# Substitutions in a nanobody designed against an Rrf2 family regulator

The target is an Rrf2 family transcriptional regulator from Candidatus Magasanikbacteria, or possibly one domain of it.

Target sequence: MFLINKQVDYAVQFLLVLASLPKKESLSLRIFSQNRNISFLFLQKIARALKAAGFIDASKGVRGGYFLKVDSQEITLKTVVEALEGKYNALACMKDSYDCPVTQLCLSKNVLSQVQMDILHTMEKYTLSKMATYK

Starting nanobody sequence: QVQLVESGGGLVQAGGSLRLSCAASGFTFSIPSMWWYRQAPGKEREWVAAILIFNGDTWYADSVKGRFTISRDNAKNTVYLQMNSLKPEDTAVYYCNVSSISSSGGRQSYWGQGTQVTVSA

Structure prediction before any mutation:
């Protein structure tokens, strides 16, 4: 499964827009979806995941909408991917709950564990505020 | 220091047009967005239109979609709100806002003083 997909892409776009709102303002999913070819149901799924991760919260009142709950430096590409897709594992045997029957003899696990750590480290470098600096 | 100056407000008959300007100076932000808000007497301030300056993405409130157009002139650091087919319910003080994320992660937000738009029946 490729970790950076349309769901992650739209989540980052939504988070960047929320982070650029005036203080105490919120944006509805209906407004965010203007001029975007994306289903409202798909956006609702993204918003639920981002809210469950503690990145956004729903605004009370007639206008509704969402606002950014944490500072933009507290959100990284890694934490967005984890909120949407779960923790990244290059191999099934690297998952916390997986018992590999050949763990002591598996030479490729050491190399792929290093690749996994490098990928996660790279994704952690990209805070929401850093992602905002790219064009 | 960031400074925002709105202009172009005034009195206009229903069905008429006005063009508001928001001239901005002193930006140090990496990705500014510019927002038009309005506040009618006795009502809460509401957003009207927004533009992300770096890529030109635009959004509109349903009440103005199709009648108002937000645009930019990066050379003058100015954002415009073209208001066509004006209605009495568009009467409000219109405010320009600039918001951005700083590289240190803080949110920066600035408001102009506002410009009055009055639409007579």
């Amino acid at each position: 499964m490729f970790l950076i997909n349309k769901q992650v892409d739209y989540a980052v776009q939504f988070l960047l827009v929320l982070a650029s709102l005036p203080k105490k303002e919120s944006l509805s999913l209906r407004i965010f979806s203007q001029n975007r070819n994306i289903s409202f149901l798909f956006l609702q799924k993204i918003a639920r995941a981002l809210k469950a991760a503690g990145f956004i919260d729903a605004s009370k009142g007639v206008r509704g909408g969402y606002f950014l709950k944490v500072d933009s430096q507290e959100i990284t590409l890694k934490t967005v991917v984890e909120a949407l897709e779960g923790k990244y594992n290059a191999l099934a045997c690297m998952k916390d709950s997986y018992d590999c029957p050949v763990t002591q003899l598996c030479l490729s696990k050491n190399v792929l564990s290093q690749v996994q750590m490098d990928i996660l480290h790279t994704m952690e470098k990209y805070t929401l505020s850093k992602m905002a600096t790219y064009k | 220091q960031v400074q925002l100056v709105e202009s172009g407000g005034g009195l206009v008959q229903a069905g008429g047009s006005l063009r508001l300007s928001c001239a901005a100076s002193g930006f140090t932000f990496s990705i500014p967005s510019m927002w038009w808000y309005r506040q009618a007497p006795g009502k809460e301030r509401e957003w009207v239109a927004a533009i992300l300056i770096f890529n030109g993405d635009t959004w509109y409130a349903d009440s103005v979609k199709g009648r108002f157009t937000i645009s930019r002139d990066n050379a003058k650091n100015t954002v415009y709100l073209q208001m066509n087919s004006l209605k009495p319910e568009d009467t409000a003080v219109y405010y320009c806002n600039v918001s951005s994320i700083s590289s240190s992660g803080g949110r920066q937000s600035y408001w102009g003083q506002g410009t009055q738009v009055t639409v007579s029946a």

The site spans the target helix bearing V17 and S20, the following loop at L21 to K23, the helix bearing R36 and a C-terminal stretch around A132. Numbering is sequential along each chain, not by an antibody scheme. All structures and outcomes are computed predictions rather than laboratory measurements. Each variant is built on the running best, initially the starting nanobody, and every substitution is in the binder.

## S30Q and S109F

The S30Q/S109F variant is predicted to bind far less well than the running best. Binder S30 in CDR1 originally grazes target A132 and T133, while S109 in CDR3 grazes target P22 and K23. With both enlarged, no reliable pose emerges. Crowding is plausible, but cannot be assigned to either position.

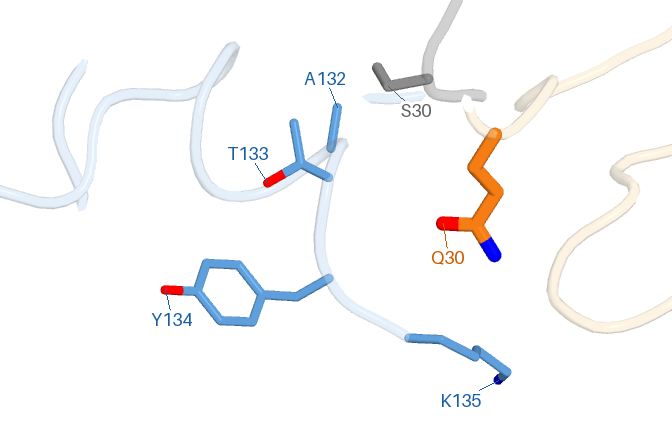
S30Q near target A132 and T133, with the old side chain gray, the new one orange and target residues blue. Dashes in these pictures mark polar contacts in a single prediction; the discussion ignores those that don't recur across predictions.

## S33N and S99D

Applied together, S33N and S99D are predicted to be highly detrimental to binding. Both serines face target S20, with S33 in CDR1 just reaching it and S99 in CDR3 resting against it. The variant cannot be placed confidently, perhaps because this spot accommodates added bulk or charge poorly.

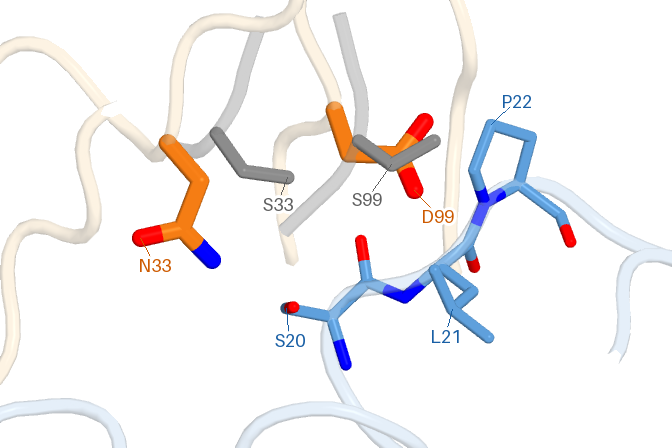
S99D and S33N beside target S20, L21 and P22.

## S30K, W35Y and G105Q

Adding S30K, W35Y and G105Q is expected to make binding much weaker. Originally, binder S30 lies near target A132 and T133, W35 covers target L21, and the G105 backbone hydrogen-bonds to target S72. No dependable pose remains. Tyrosine offers leucine less nonpolar surface than tryptophan does, although any of the substitutions could be responsible.

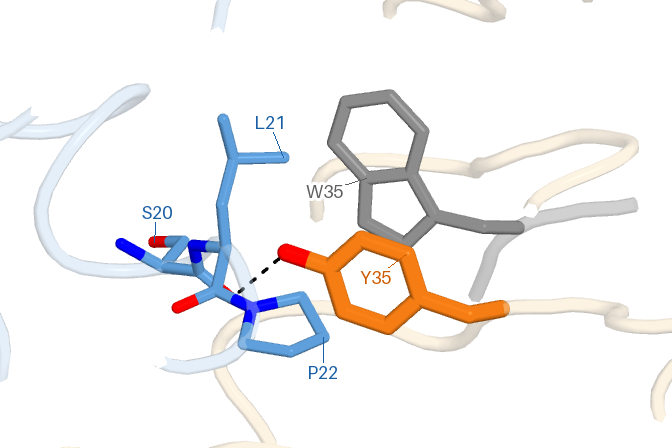
W35Y beside target S20, L21 and P22.

## I31H and L52D

Benchmarked against the running best, the I31H/L52D variant ranks far lower for predicted binding. Binder I31 in CDR1 originally leans on target A132, whereas L52 in CDR2 has no consistent partner. The new pose is uncertain. Both substitutions make an aliphatic position polar, which may suit this partly hydrophobic surface poorly.

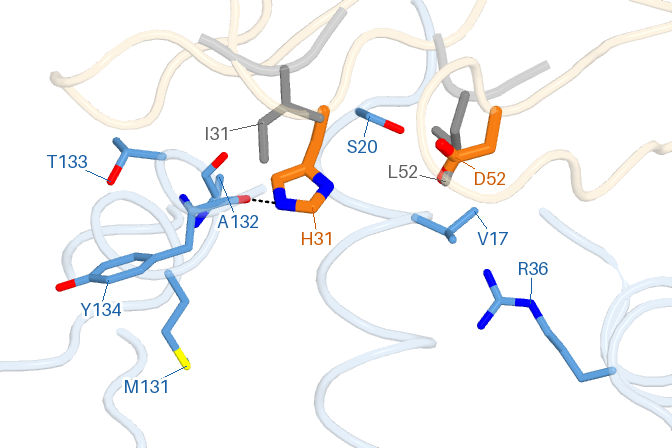
I31H and L52D with target V17, S20, R36 and A132.

## G105V

The G105V variant wins on predicted affinity and becomes the running best. Valine makes no persistent target contact, and the glycine's backbone hydrogen bond to target S72 disappears. Elsewhere, binder I31 gains packing on target T133 and W59 on target N35. The backbone hydrogen bond of binder Y60 moves from target Q34 to N35, and binder R107 loses its bond to the target L18 backbone. Any benefit appears indirect, through a shifted pose.

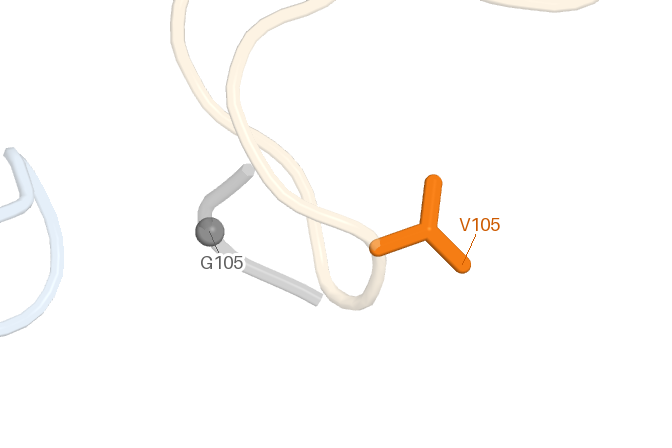
G105V with the old binder laid onto the new pose and no target residue close enough to draw.

## S33Q and W59Y

Set against the running best, the S33Q/W59Y variant is far inferior in modelled binding. Binder W59 in CDR2 had spanned target V17, F32, N35 and R36, while S33 skimmed target S20. No trustworthy pose results. Tyrosine may be too small to fill the tryptophan's place, but this is also another failure involving a larger residue 33.

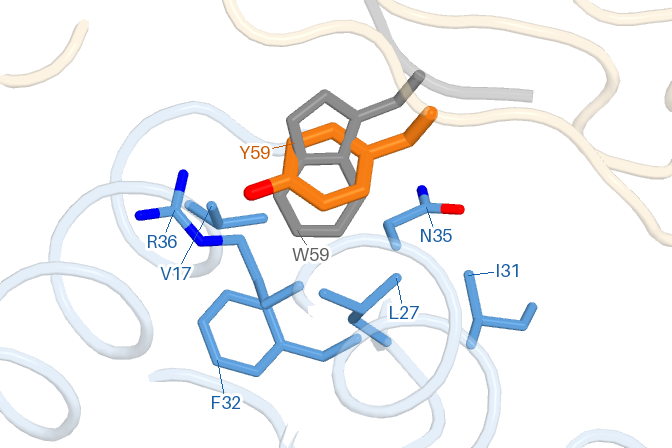
W59Y among target V17, L27, I31, F32, N35 and R36.

## P32V and L52F

P32V with L52F is predicted to be beneficial, and both are carried forward. In CDR1, binder P32 had no stable contact, whereas valine packs against target S20 and A132. Binder L52, by now touching target V17, gives way to a ring that reaches both V17 and S20.

Binder S30 gains packing on target T133 and S33 on target S20, and R107 regains its bond to the target L18 backbone. Binder I31 releases target A132 and T133, and W35 releases target S20. Fuller nonpolar coverage of the helix probably explains the gain, though neither substitution is isolated.

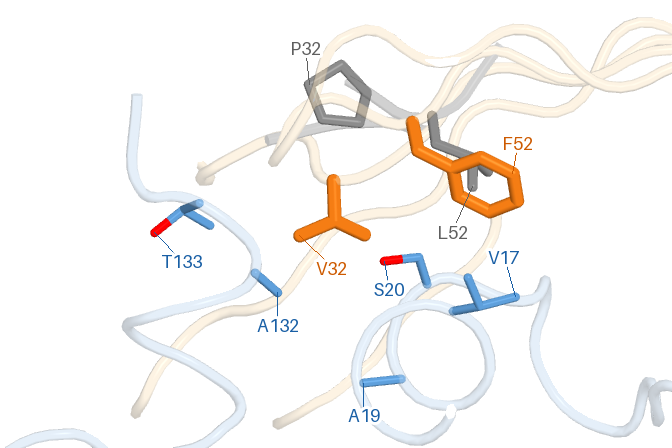
L52F and P32V against target V17, S20 and A132.

## S30P and N55D

Adding S30P and N55D should make binding tighter, according to the prediction, and both are retained. Proline keeps the serine's packing on target T133 and may stiffen CDR1. In CDR2, binder N55 only brushed target R36, but aspartate forms a salt bridge with it, and binder D57 now packs against that arginine too. Charge pairing is an attractive explanation, although proline may contribute.

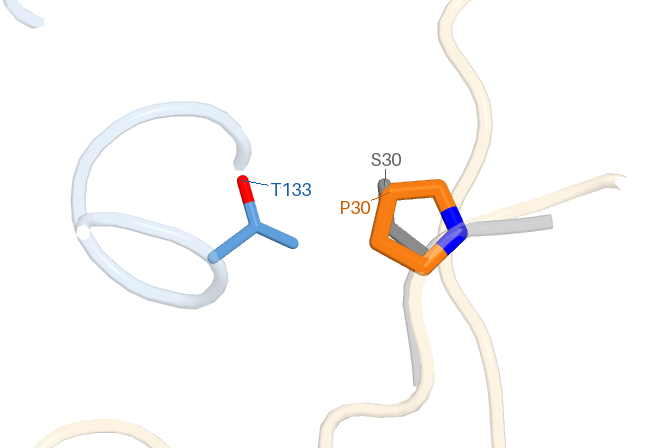
S30P beside target T133.

## F54R and D55F

The F54R/D55F variant ranks lower for predicted binding than the running best. Binder F54 had covered target L16, V17 and A132, while arginine lies against target Y134 and K135 instead. F55 reaches target Q13, L16, V17 and R36 but forfeits the salt bridge.

Binder W47, W59 and I101 gain packing on target I31, R36 and A132, respectively, while S33 loses it on target S20 and D57 on target R36. The new contacts apparently do not compensate for the displaced ring and lost charge pair.

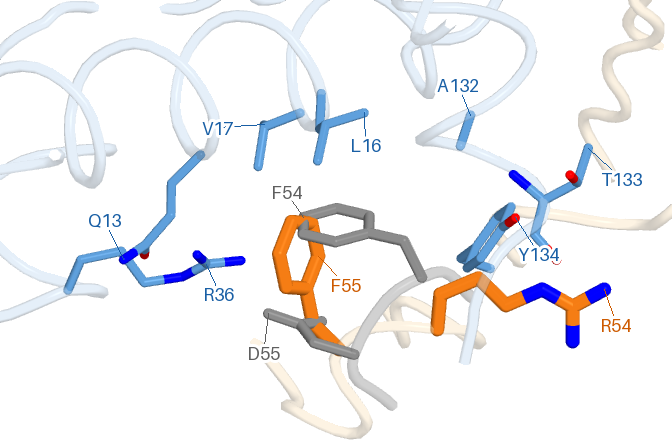
F54R and D55F among target Q13, L16, V17, R36, A132 and Y134.

## N97L and G106E

The N97L/G106E variant roughly ties on predicted affinity and is not adopted. In CDR3, leucine sits on target P22 as asparagine did. Glutamate, like glycine, hardly reaches target D71, and its approach to target K23 yields no salt bridge. Binder Y37 and S109 lose packing on target P22, without evident net cost.

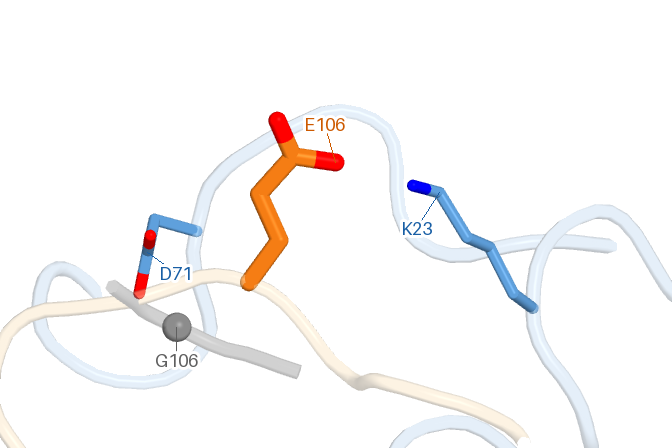
G106E near target K23 and D71.

## P30L and F54L

Relative to the running best, the P30L/F54L variant is far inferior in computed binding. Binder P30 had rested on target T133, and F54 on target L16, V17 and A132. The variant has no convincing pose, so hydrophobicity alone seems insufficient. The aromatic ring at 54, compactness at 30, or both may matter.

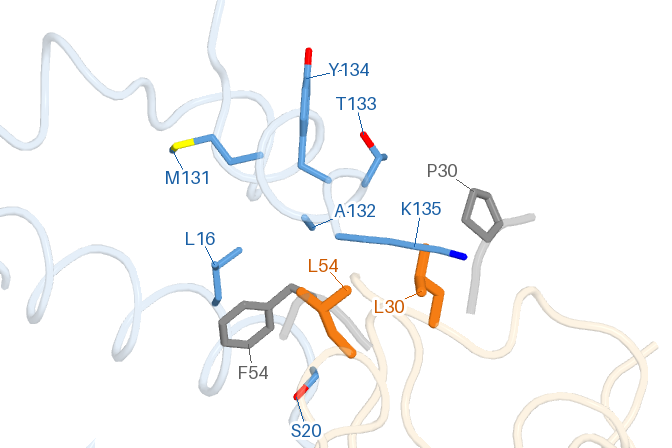
F54L and P30L near target L16, S20, A132 and T133.

## I101V, S104H and S109T

Together, I101V, S104H and S109T are predicted to be about neutral, leaving the running best unchanged. Binder I101 packed against target A19 and S129, whereas the shorter valine only grazes target S72, S129 and T133. Histidine brushes target Q73, where serine had no regular contact. Threonine preserves the serine's packing on target P22 and K23 and its hydrogen bond to the K23 backbone, consistent with their shared hydroxyl.

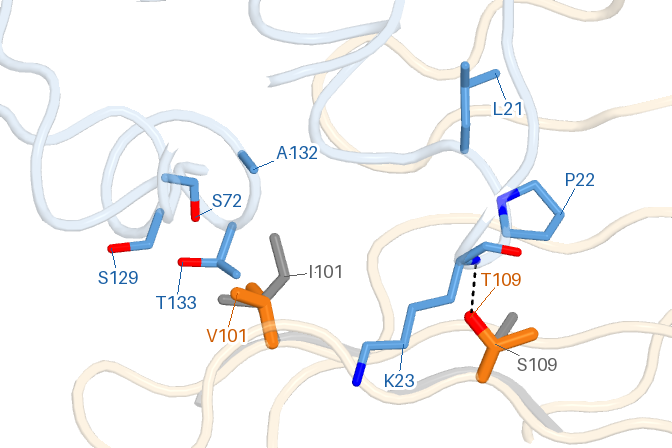
S109T and I101V with target P22, K23, S72 and S129.

## F29S, V105G and Q108D

Adding F29S, V105G and Q108D is expected to tighten binding, and this variant becomes the running best. Binder residue 29 in CDR1 makes no lasting contact before or after. The restored glycine lightly touches target D71, S72, Q73 and S129, and D108 gives up the glutamine's marginal contact with target K23. These contacts do not explain the gain, but valine at 105 is evidently dispensable in this background.

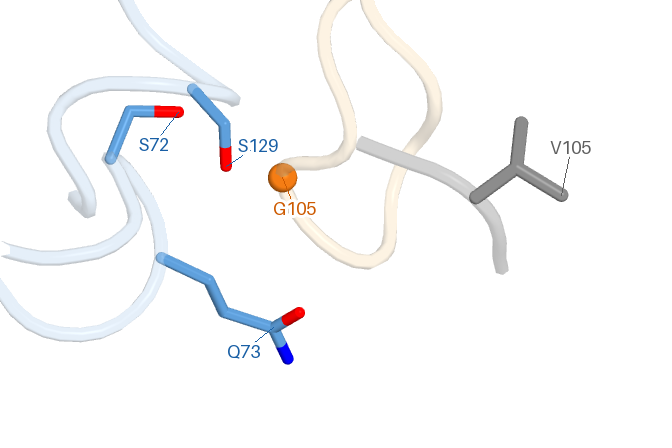
V105G near target S72, Q73 and S129, with the old binder laid onto the new pose.

## D55E, S104A and S109D

The D55E/S104A/S109D variant ranks below the running best for predicted binding. Glutamate keeps the salt bridge to target R36, and D109 keeps the serine's contacts with target P22 and K23. A104 forms a backbone hydrogen bond to target Q73, which serine only skimmed.

Binder Y37 gains packing on target E25. Binder R107 trades packing on target L21 for A19 and adds a backbone hydrogen bond to target K23. Binder D57 loses packing on target R36, so the longer glutamate may disturb that arrangement, but the cause is unresolved.

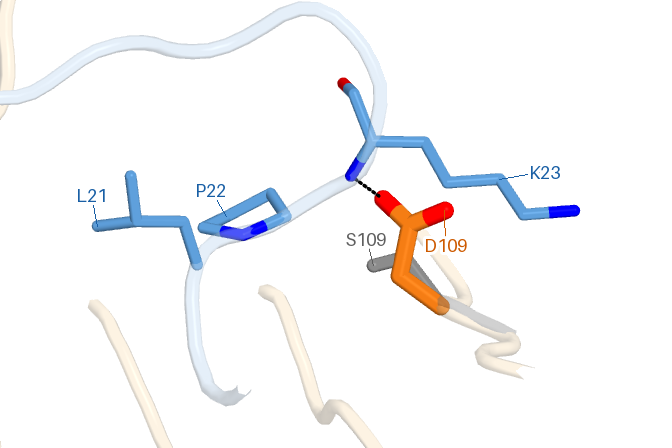
S109D beside target L21, P22 and K23.

## S104G

The S104G variant loses no clear ground on predicted affinity and gains none, so it is not kept. Serine and glycine both make only glancing contact with target Q73, suggesting that this CDR3 side chain contributes little.

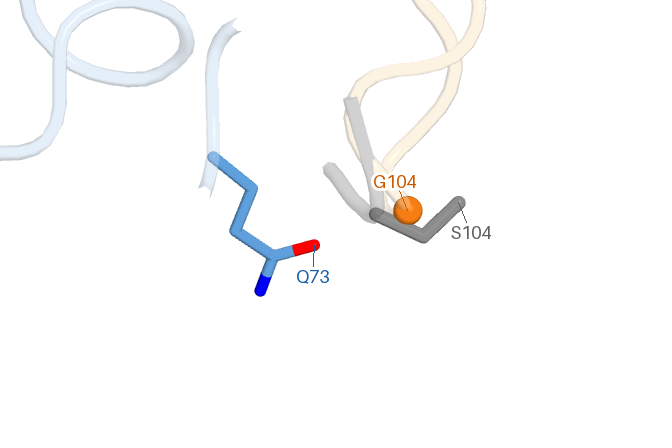
S104G near target Q73.

## The resulting design and the target's preferences

The overall best is the F29S/V105G/Q108D variant, which differs from the start by F29S, S30P, P32V, L52F, N55D and Q108D. Its modelled interface is confident, and its predicted binding is far better than the starting nanobody's.

Final sequence: QVQLVESGGGLVQAGGSLRLSCAASGFTSPIVSMWWYRQAPGKEREWVAAIFIFDGDTWYADSVKGRFTISRDNAKNTVYLQMNSLKPEDTAVYYCNVSSISSSGGRDSYWGQGTQVTVSA

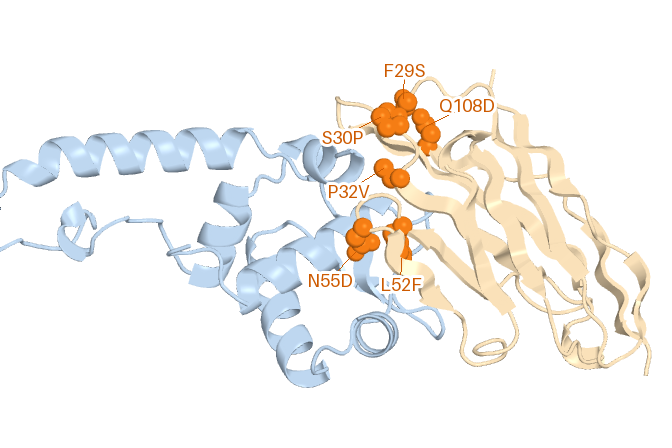
The final complex, with the target pale blue, the binder pale orange and side chains that differ from the start as orange spheres.

The predictions favor nonpolar coverage of the target helix at L16 to S20, supplied by binder V32 and the aromatic F52, F54 and W59. Binder W59 extends onto target L27, I31, F32 and N35. Target R36 appears best served by aspartates at binder 55 and 57, and target T133 by a compact residue such as proline at binder 30.

Along the target loop at L21 to K23, the favored design packs binder W35, Y37 and N97. Binder S33, R107 and S109 hydrogen-bond to the target backbone, with serine or threonine acceptable at 109. Binder 104 appears permissive, and 105 shows no consistent preference.

The predictions discourage long side chains at binder 30, enlargement at 33, polar replacements at 31 and 52, aspartate at 99, phenylalanine at 109, and replacement of W35, F54, D55 or W59. Each of these warnings comes from combined substitutions, so none establishes an individual effect.